An antibody that settles on a protein surface has to pay for the water it pushes aside. That is a delicate job when greasy side chains lie beside charged loops, as they do here: covering hydrocarbon is usually favorable, while burying a charge without a partner is costly. The target is a DUF3768 domain-containing protein from the Rhizobium/Agrobacterium group, and the binder is an antibody Fv.

Target sequence: MEKVVDPKIFRIRYLNDELRTEGSCRNGRVVAAGRLAQEHEKIGAVAAAVAAFDEWSDGDDPYGEHDFGKLDVDGEAVIWKIDYFSLDELHGSDHPEDPNVTVRILTLMFAEDY

Starting design: VH: QVQLQESGPGLVAPSQSLSITCTVSGFSLTAHDVNWVRQPPGKGLEWLGMITLIGGFYYNSALKSRLSISKDNSKSQVFLKMNSLHTDDTARYYCARGPFRDLEYWGQGTTLTVSS VL: DIVLTQSPASLSASVGETVTITCRASGNIYGQLAWYQQKQGKSPQLLVYSASKLADGVPSRFSGSGSGTQYSLKINSLQPEDFGSYYCQHEYRGLYTFGGGTKLEIK

Folding the sequences together gives this model.
């Protein structure tokens, strides 16, 4: 547990959790990658399981931003991660806490693809 | 099996541009981020930048104005371009791939010498 | 931005000795630290991730520890193949940072 927490981290966590749990946020979107992108029938179940994810660990979530996790979905290992880009979608954002200048992308994939 | 291999010009004059290619096999560039790291002779490792699986970029802030990373997913190639070369850019250049946050797979590296 | 400071910069030790290399972060990195070994003329190889977890195939004489801003790599019963350079590394928001390295020479 963090003893002193940067307020920016809580704002980032809030935005990341909104995208993950609700499937959308301002300048946010969800994508599938690798084999999951081709197995359309599984995307919904993976997205739902990721939305319900609550097993945060210091190894996978050291800053508490809620930007990465691993879980099992129907016997298959799944990884999800969030990237923060500037509005041009080409460069990492300098302000991931500000959804007006950050494009937030949640990627879902099977762990074998990562 | 996962492999990365760098190729580049070897020797370049100051003020010119560098282009190095990382050719990958055993994985898809649409599923993995790829990083560039360099190491001057006798010195330590310096991270240069990363291109993400979805085509976004993260760059070392000190080099950002001179760096460009791109890829061609269908050719399994990642490209590093650096402009306005200095003799201080002499180094061995590596491409490397994680899992997330770690760099488990590295190429052999290719040496760039910047000399007149 | 996080800066990683390794010490010592170089170190000589005999086979069979135990050595400890340190990595200090400029701010809390919450155990998100990797260690790499680089033998002369070779690419770096991942040794430790998440501060204390050994990568596959790494001998158990290597161990990582630490929390907050202070991290260590310990090599028990040093072997001739352990000479080379060691680097710590941290990643945050897509940005990677390496320590300056520690050169280990075996007598």
């Amino acid at each position: 547990m963090e003893k002193v927490v940067d307020p920016k981290i809580f704002r980032i966590r809030y935005l990341n959790d909104e995208l993950r749990t609700e499937g959308s946020c301002r300048n946010g979107r969800v994508v599938a990658a690798g084999r999951l992108a081709q197995e359309h029938e599984k995307i919904g179940a993976v997205a739902a399981a990721v939305a319900a994810f609550d097993e945060w660990s210091d190894g996978d979530d050291p800053y508490g931003e809620h930007d990465f996790g691993k879980l099992d979905v129907d016997g298959e290992a799944v990884i999800w991660k969030i990237d923060y880009f500037s509005l041009d979608e080409l460069h990492g954002s300098d302000h991931p806490e500000d959804p007006n200048v950050t494009v937030r992308i949640l990627t879902l994939m099977f762990a074998e693809d990562y | 099996q996962v492999q990365l291999q760098e190729s580049g010009p070897g020797l370049v004059a100051p003020s010119q541009s560098l282009s190095i290619t990382c050719t990958v096999s055993g994985f898809s560039l649409t599923a993995h981020d790829v990083n560039w790291v360099r190491q001057p002779p006798g010195k330590g490792l310096e991270w240069l930048g990363m291109i993400t699986l979805i085509g976004g970029f993260y760059y070392n802030s000190a080099l950002k104005s001179r760096l460009s990373i791109s890829k061609d997913n269908s050719k399994s190639q990642v490209f590093l371009k650096m402009n306005s070369l200095h003799t201080d850019d002499t180094a061995r250049y590596y491409c490397a791939r994680g899992p997330f946050r770690d760099l488990e797979y590295w190429g052999q590296g290719t040496t760039l010498t910047v000399s007149s | 931005d996080i800066v990683l400071t390794q010490s010592p910069a170089s170190l000589s030790a005999s086979v069979g000795e135990t050595v400890t290399i340190t990595c200090r972060a400029s701010g809390n990195i919450y155990g998100q630290l990797a260690w790499y070994q680089q033998k002369q003329g070779k690419s770096p190889q991942l040794l430790v991730y998440s501060a204390s977890k050994l990568a596959d195939g790494v001998p158990s004489r290597f161990s990582g520890s630490g929390s907050g801003t202070q991290y260590s790599l310990k090599i028990n019963s040093l072997q001739p193949e352990d000479f080379g350079s060691y680097y710590c590394q941290h990643e945050y928001r897509g940005l990677y940072t390496f320590g300056g390295g520690t050169k280990l020479e075996i007598k």

All structures and binding outcomes here are predictions, with no experiments behind them. Binder residues are marked HC (heavy chain) or LC (light chain) and numbered sequentially along each chain; unmarked residues belong to the target. A script picks the mutations and applies them to the baseline, the best design so far. The first baseline is the starting Fv, which the model cannot place on the target with confidence.

## Design 1: HC P99K

Problem: What happens to binding if we go with HC P99K in CDR-H3?

Solution: It is predicted to get weaker. A flexible, charged lysine replaces a rigid proline, but neither version docks reliably, so no contacts can explain the difference. The baseline stays.

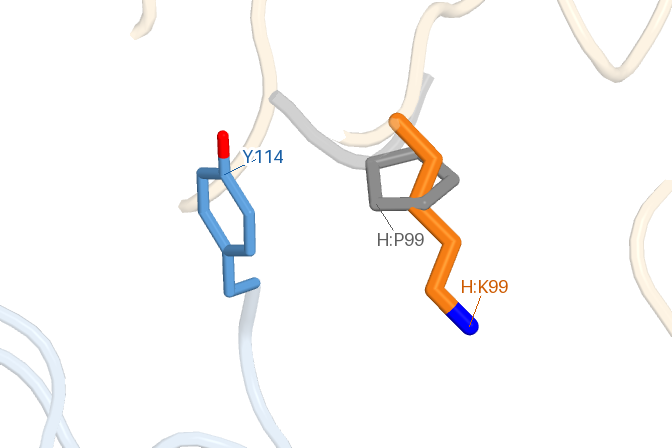
HC P99K near Y114, with the old side chain in gray, the new one in orange and target residues in blue. Each close-up shows one of several predicted models, with close polar atoms joined by dashes; some don't hold up in repeat predictions, and the text doesn't count them.

## Design 2: HC F100I and LC Y92R

Problem: Following HC F100I in CDR-H3 and LC Y92R in CDR-L3, how does the binder compare with the baseline?

Solution: It is predicted to bind better, and a credible complex appears. HC I100 nestles against F68 and Y114 and makes a backbone hydrogen bond to Y114. LC R92 lies against Y63 and forms a salt bridge with E65. Both fits make chemical sense, though the credit cannot be divided. This becomes the baseline.

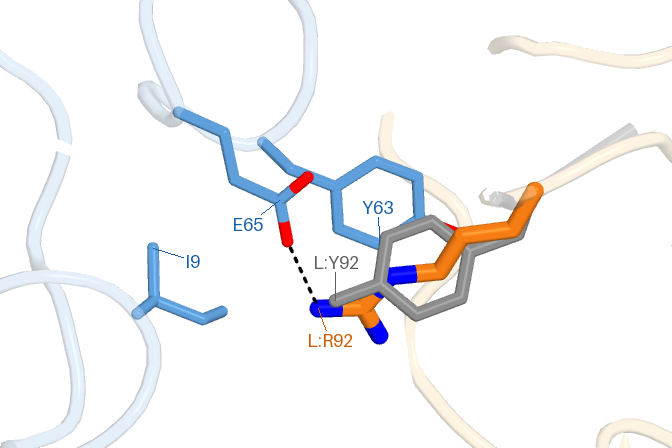
LC Y92R with I9, Y63 and E65.

## Design 3: LC R93G

Problem: Would the binder do better or worse after LC R93G in CDR-L3?

Solution: Far worse, according to the prediction. LC R93 makes another salt bridge with E65 and rests on P96. Glycine can do neither and may also loosen the loop. The docking becomes uncertain, and the arginine stays.

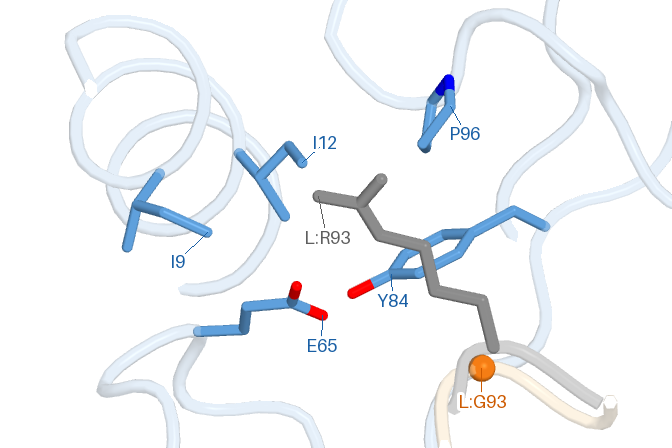
LC R93G with E65, Y84 and P96.

## Design 4: LC R92S

Problem: What does LC R92S do to binding?

Solution: Predicted binding weakens, and the model loses its grip on the pose. Serine is uncharged and probably too short to replace the arginine's contacts with Y63 and E65. This single change supports keeping LC R92.

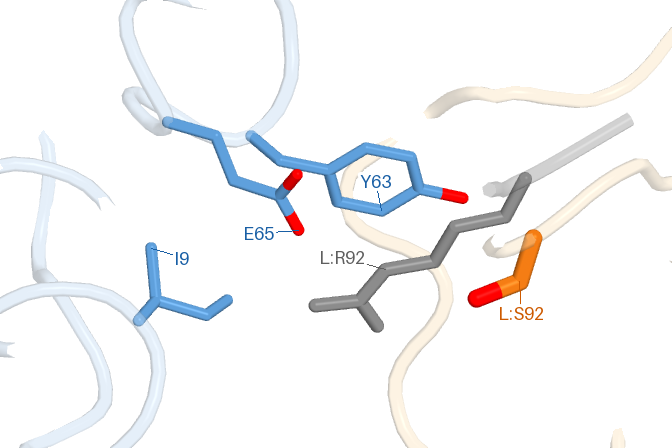
LC R92S with I9, Y63 and E65.

## Design 5: HC P99K

Problem: How does HC P99K compare with the baseline, now that HC I100 and LC R92 are present?

Solution: It is predicted to bind better and is carried forward. The proline only grazes Y114, whereas HC K99 makes a backbone hydrogen bond to it. Elsewhere, HC Y58 loses its hydrogen bond to the Y84 backbone, and LC H90 stops packing against Y63. The gain may come from freeing the main chain of proline's ring. Since the same mutation hurts in design 1, its value evidently depends on its surroundings.

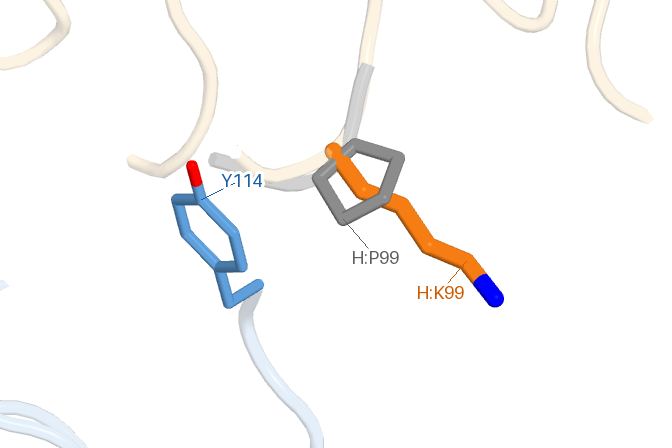
HC P99K beside Y114.

## Design 6: HC L53F

Problem: Is binding better or worse after HC L53F in CDR-H2?

Solution: Much worse in the model, with no dependable pose. The leucine sits against M109 on one of the target's strands. Phenylalanine is also hydrophobic, so its larger, flat ring is probably the wrong shape. The leucine stays.

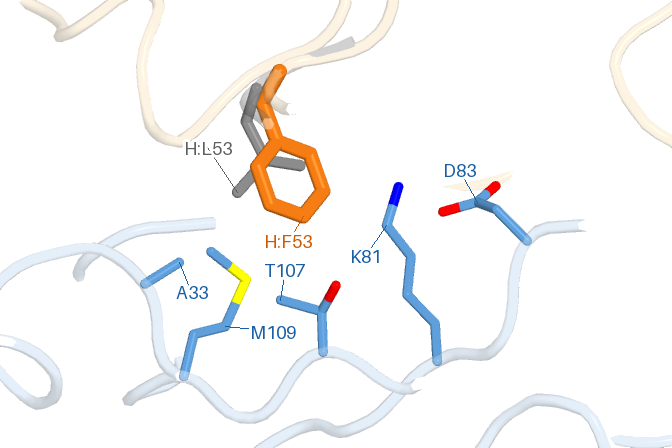
HC L53F with A33, D83, T107 and M109.

## Design 7: HC Y58R and HC K99R

Problem: What happens if we combine HC Y58R in CDR-H2 with HC K99R?

Solution: Binding is expected to weaken. In the baseline, HC Y58 hydrogen bonds to D83 and leans on F85 and G92, while HC K99 bonds to Y114 through its backbone. The variant has no settled pose. Losing the tyrosine looks like the larger chemical change, but neither mutation is isolated. Both are dropped.

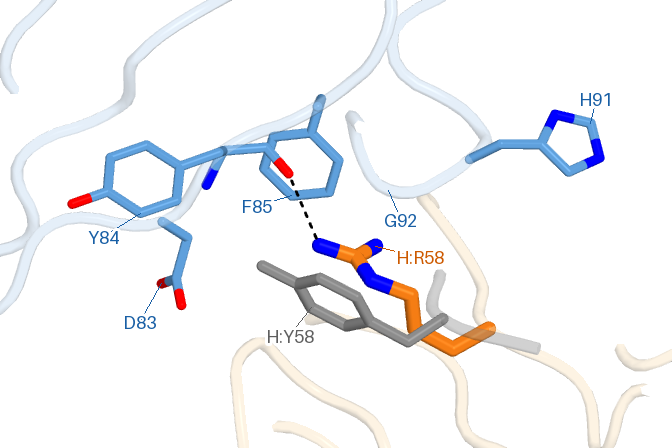
HC Y58R with D83, Y84, F85 and G92.

## Design 8: LC R93Y

Problem: Following LC R93Y, how does binding compare with the baseline?

Solution: It is predicted to be far weaker, and the placement is unreliable. Tyrosine supplies bulk but cannot preserve the salt bridge with E65. Small and large neutral replacements have now both fared badly, suggesting that the charge matters. LC R93 stays.

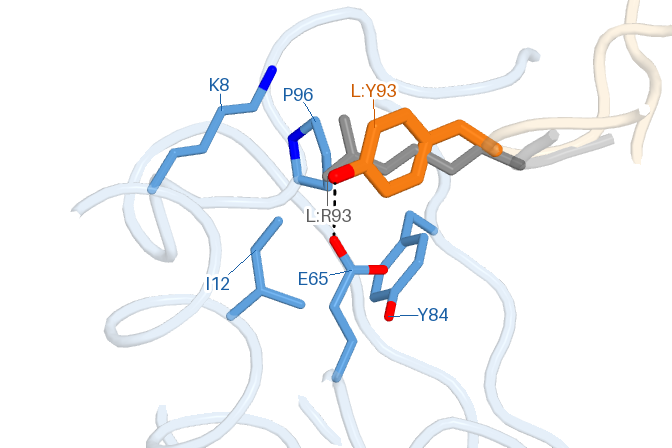
LC R93Y with E65, Y84 and P96.

## Design 9: HC I100F, LC Y30N and LC R92Y

Problem: Do HC I100F, LC Y30N in CDR-L1 and LC R92Y together help or hurt?

Solution: They hurt predicted binding badly and are discarded. Two of them undo design 2, giving up the side chains that meet F68, Y114, Y63 and E65. The third removes a ring that covers P62 and Y63. No clear pose survives, and the blame cannot be assigned to any one change.

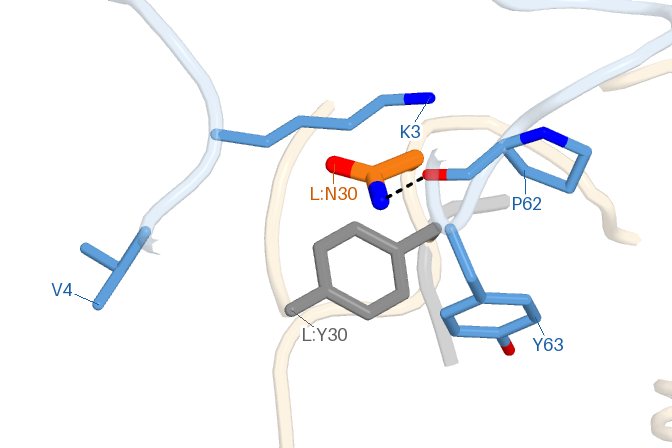
LC Y30N with P62 and Y63.

## Design 10: HC I54M

Problem: What happens to binding with HC I54M in CDR-H2?

Solution: The model says it weakens. Isoleucine touches F85 and I105, while methionine reaches V31 instead. A compact, branched side chain seems to fill this hydrophobic spot better than a long, flexible one. The isoleucine stays.

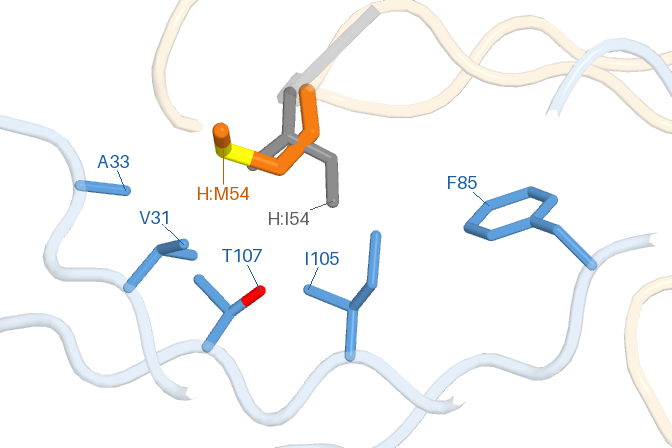
HC I54M with V31, F85 and I105.

## Design 11: HC I54F, LC H90Y and LC R92F

Problem: With HC I54F plus LC H90Y and LC R92F in CDR-L3, how does the binder compare?

Solution: Its predicted binding is much poorer, and its position is uncertain. The changes disturb HC I54's fit against F85 and I105, LC H90's hydrogen bond to Y63, and LC R92's hold on Y63 and E65. The lost charge may be enough, but the new rings could also crowd the interface. None is kept.

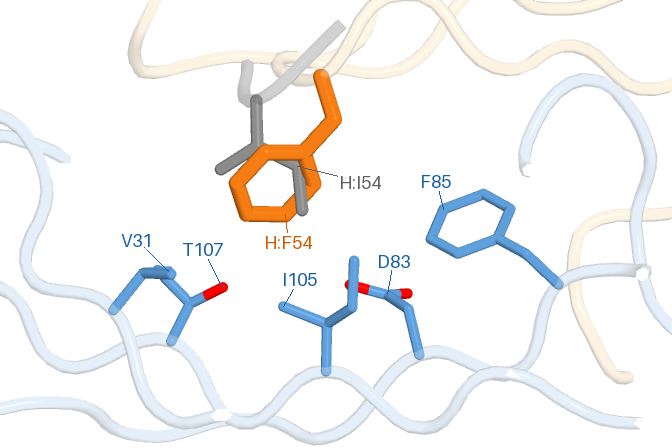
HC I54F with V31, F85 and I105.

## Design 12: HC Y58R and LC R92P

Problem: Would binding be better or worse after HC Y58R and LC R92P?

Solution: Far worse, the model predicts, with no trustworthy docking. The pair removes the tyrosine that meets D83, F85 and G92 and the arginine that meets Y63 and E65. Proline may also distort CDR-L3. Either change could be responsible, and the baseline stands.

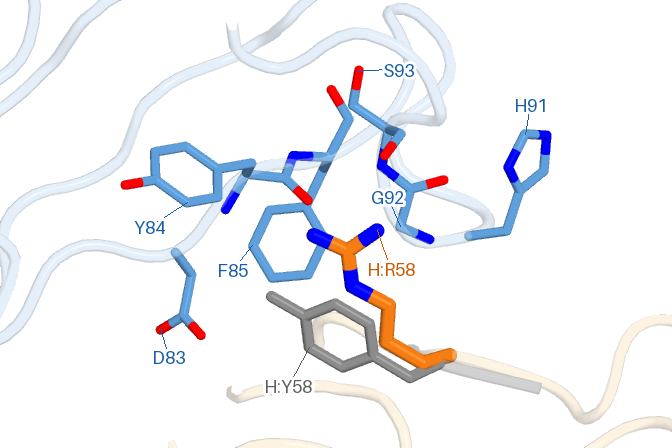
HC Y58R with D83, Y84, F85 and G92, the variant laid onto the earlier design's pose.

## Design 13: HC Y59M

Problem: What happens if we go with HC Y59M in CDR-H2?

Solution: Very little; predicted binding is roughly unchanged. The tyrosine only brushes L90, and methionine finds no lasting contact, although HC Y58 regains its hydrogen bond to the Y84 backbone. There seems to be little to lose here in this baseline, which stays as it is.

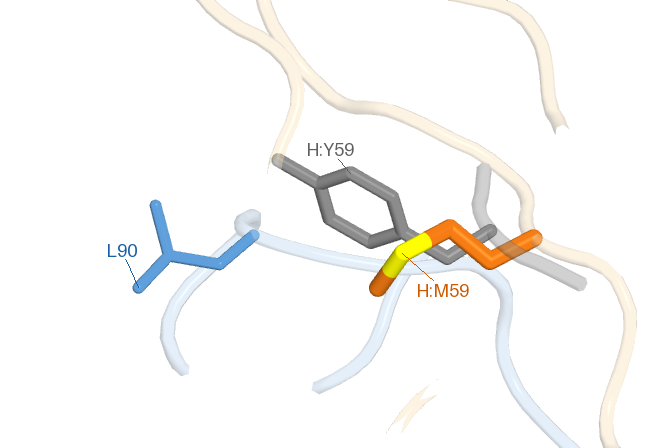
HC Y59M near L90.

## Design 14: HC G56E

Problem: Following HC G56E in CDR-H2, how does the binder measure up?

Solution: It is predicted to bind far worse, and the pose is no longer clear. The glycine makes only glancing contact with F85. Glutamate would bring a negative charge close to that ring and the acidic E89, a plausible mismatch. It is dropped.

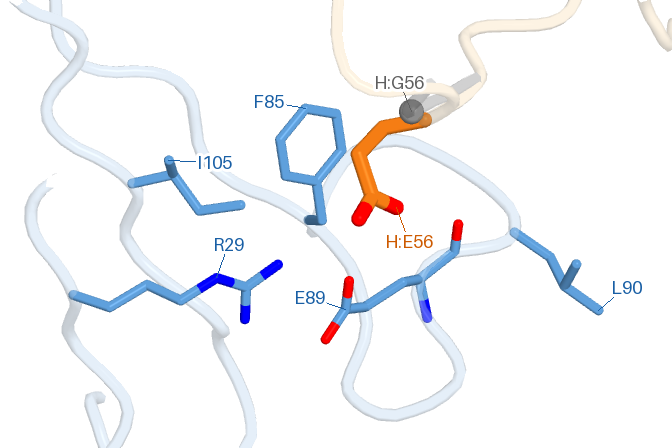
HC G56E with R29, F85, E89 and I105.

## Design 15: HC G56Y

Problem: Would the binder do better or worse after HC G56Y?

Solution: Far better, by the prediction, making this the new baseline. Where glycine offers almost nothing, the tyrosine lies against F85, E89 and I105 and hydrogen bonds to R29 and E89. HC I54 also gains contact with V31. These gains apparently outweigh the loss of HC D33's salt bridge with K81 and LC Q32's hydrogen bond to the G59 backbone. There is room here after all, and a neutral ring with a polar tip can serve both greasy and charged neighbors.

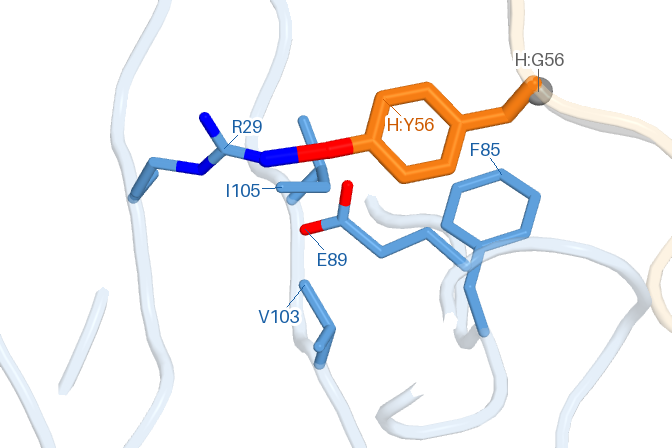
HC G56Y with R29, F85, E89 and I105.

## Design 16: HC R101N

Problem: What does HC R101N in CDR-H3 do to binding?

Solution: It weakens sharply in the model. The arginine only skims D60 and F68, and asparagine makes no steady contact, so the local picture explains little. However, HC L53 also loses M109, and HC F57 loses its backbone hydrogen bond with G92. The arginine may help seat the whole Fv, perhaps through attraction to the acidic loop. It stays.

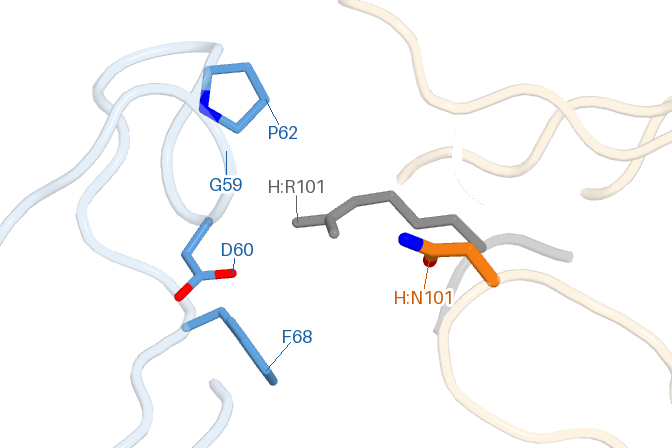
HC R101N with G59, D60, P62 and F68.

## Design 17: HC A31L, HC T52I and HC F57A

Problem: Following HC A31L in CDR-H1, with HC T52I and HC F57A in CDR-H2, how does the binder compare?

Solution: It is predicted to bind better, and all three are carried forward. The old alanine hardly reaches M109 and D113, but HC L31 rests on D113. The threonine just grazes F85, but HC I52 fits against both D83 and F85. HC A57 gives up contact with L90 while keeping the backbone hydrogen bond with G92.

Nearby, HC Y58 bonds to the Y84 backbone, HC Y59 meets H91, and framework HC K64 forms a salt bridge with D94. LC R93 loses a contact with Y84. Closer packing may explain the gain, but the credit belongs to the set.

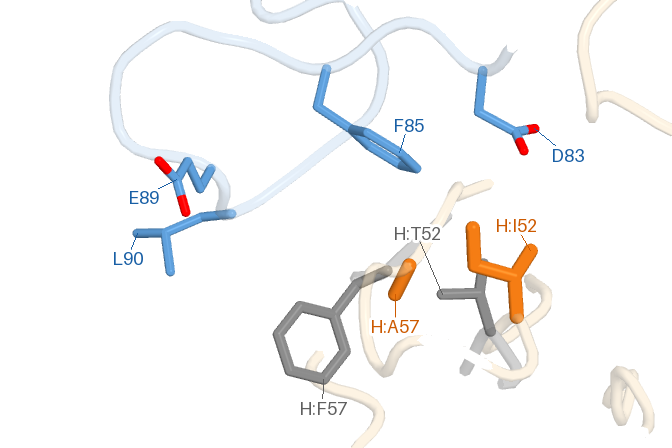
HC F57A and HC T52I with D83, F85, E89 and L90.

## Design 18: HC H32L and HC Y58P

Problem: Is binding better or worse after HC H32L in CDR-H1 and HC Y58P?

Solution: Much worse, as modelled, with no stable placement. HC H32 normally sits against Y114, while HC Y58 touches D83, F85 and G92 and hydrogen bonds to D83 and the Y84 backbone. Proline cannot reproduce that network, though the leucine may share the blame. Neither is kept.

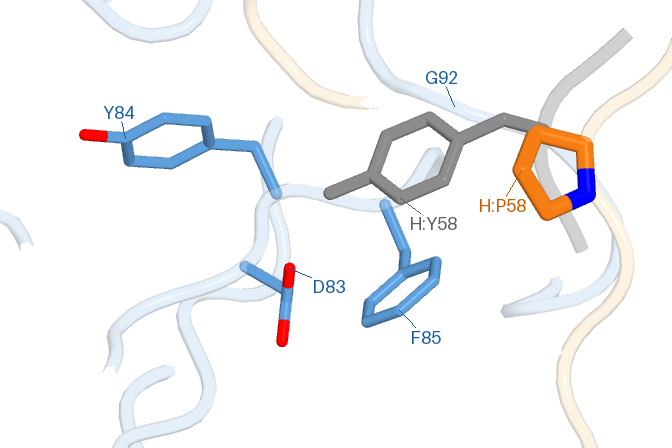
HC Y58P with D83, Y84, F85 and G92.

## The overall best

Design 17 comes out on top, with a confidently modelled interface and far better predicted binding than the start. It carries HC A31L, HC T52I, HC G56Y, HC F57A, HC P99K, HC F100I and LC Y92R.

Final design: VH: QVQLQESGPGLVAPSQSLSITCTVSGFSLTLHDVNWVRQPPGKGLEWLGMIILIGYAYYNSALKSRLSISKDNSKSQVFLKMNSLHTDDTARYYCARGKIRDLEYWGQGTTLTVSS VL: DIVLTQSPASLSASVGETVTITCRASGNIYGQLAWYQQKQGKSPQLLVYSASKLADGVPSRFSGSGSGTQYSLKINSLQPEDFGSYYCQHERRGLYTFGGGTKLEIK

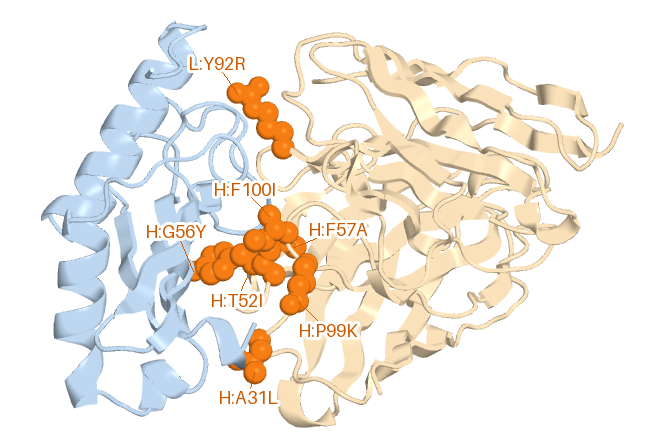
The whole final complex, with the target in pale blue, the binder in pale orange and side chains that differ from the start as orange spheres.

## What this target wants

On the strands around V31, F85, I105 and M109, the predictions favor branched hydrophobic side chains at HC 52, 53 and 54, with tyrosines at HC 56 and 58 to combine packing with hydrogen bonds to R29, E89 and D83. HC 57 holds G92 through its backbone, so alanine suffices there. HC H32 and HC I100 surround Y114, and HC K99 is preferred to proline once HC I100 and LC R92 are in place.

Along the acidic loop, the predictions favor arginine. LC R92 and LC R93 pair with E65, and in the final model HC R101 hydrogen bonds to the backbone of G59 and D60. LC Y30 and LC H90 complete the hold around P62 and Y63.

The predictions argue against neutral replacements for those arginines, glutamate at HC 56, phenylalanine at HC 53 and methionine at HC 54. Every design that replaces HC Y58 also fares worse, though always alongside another mutation.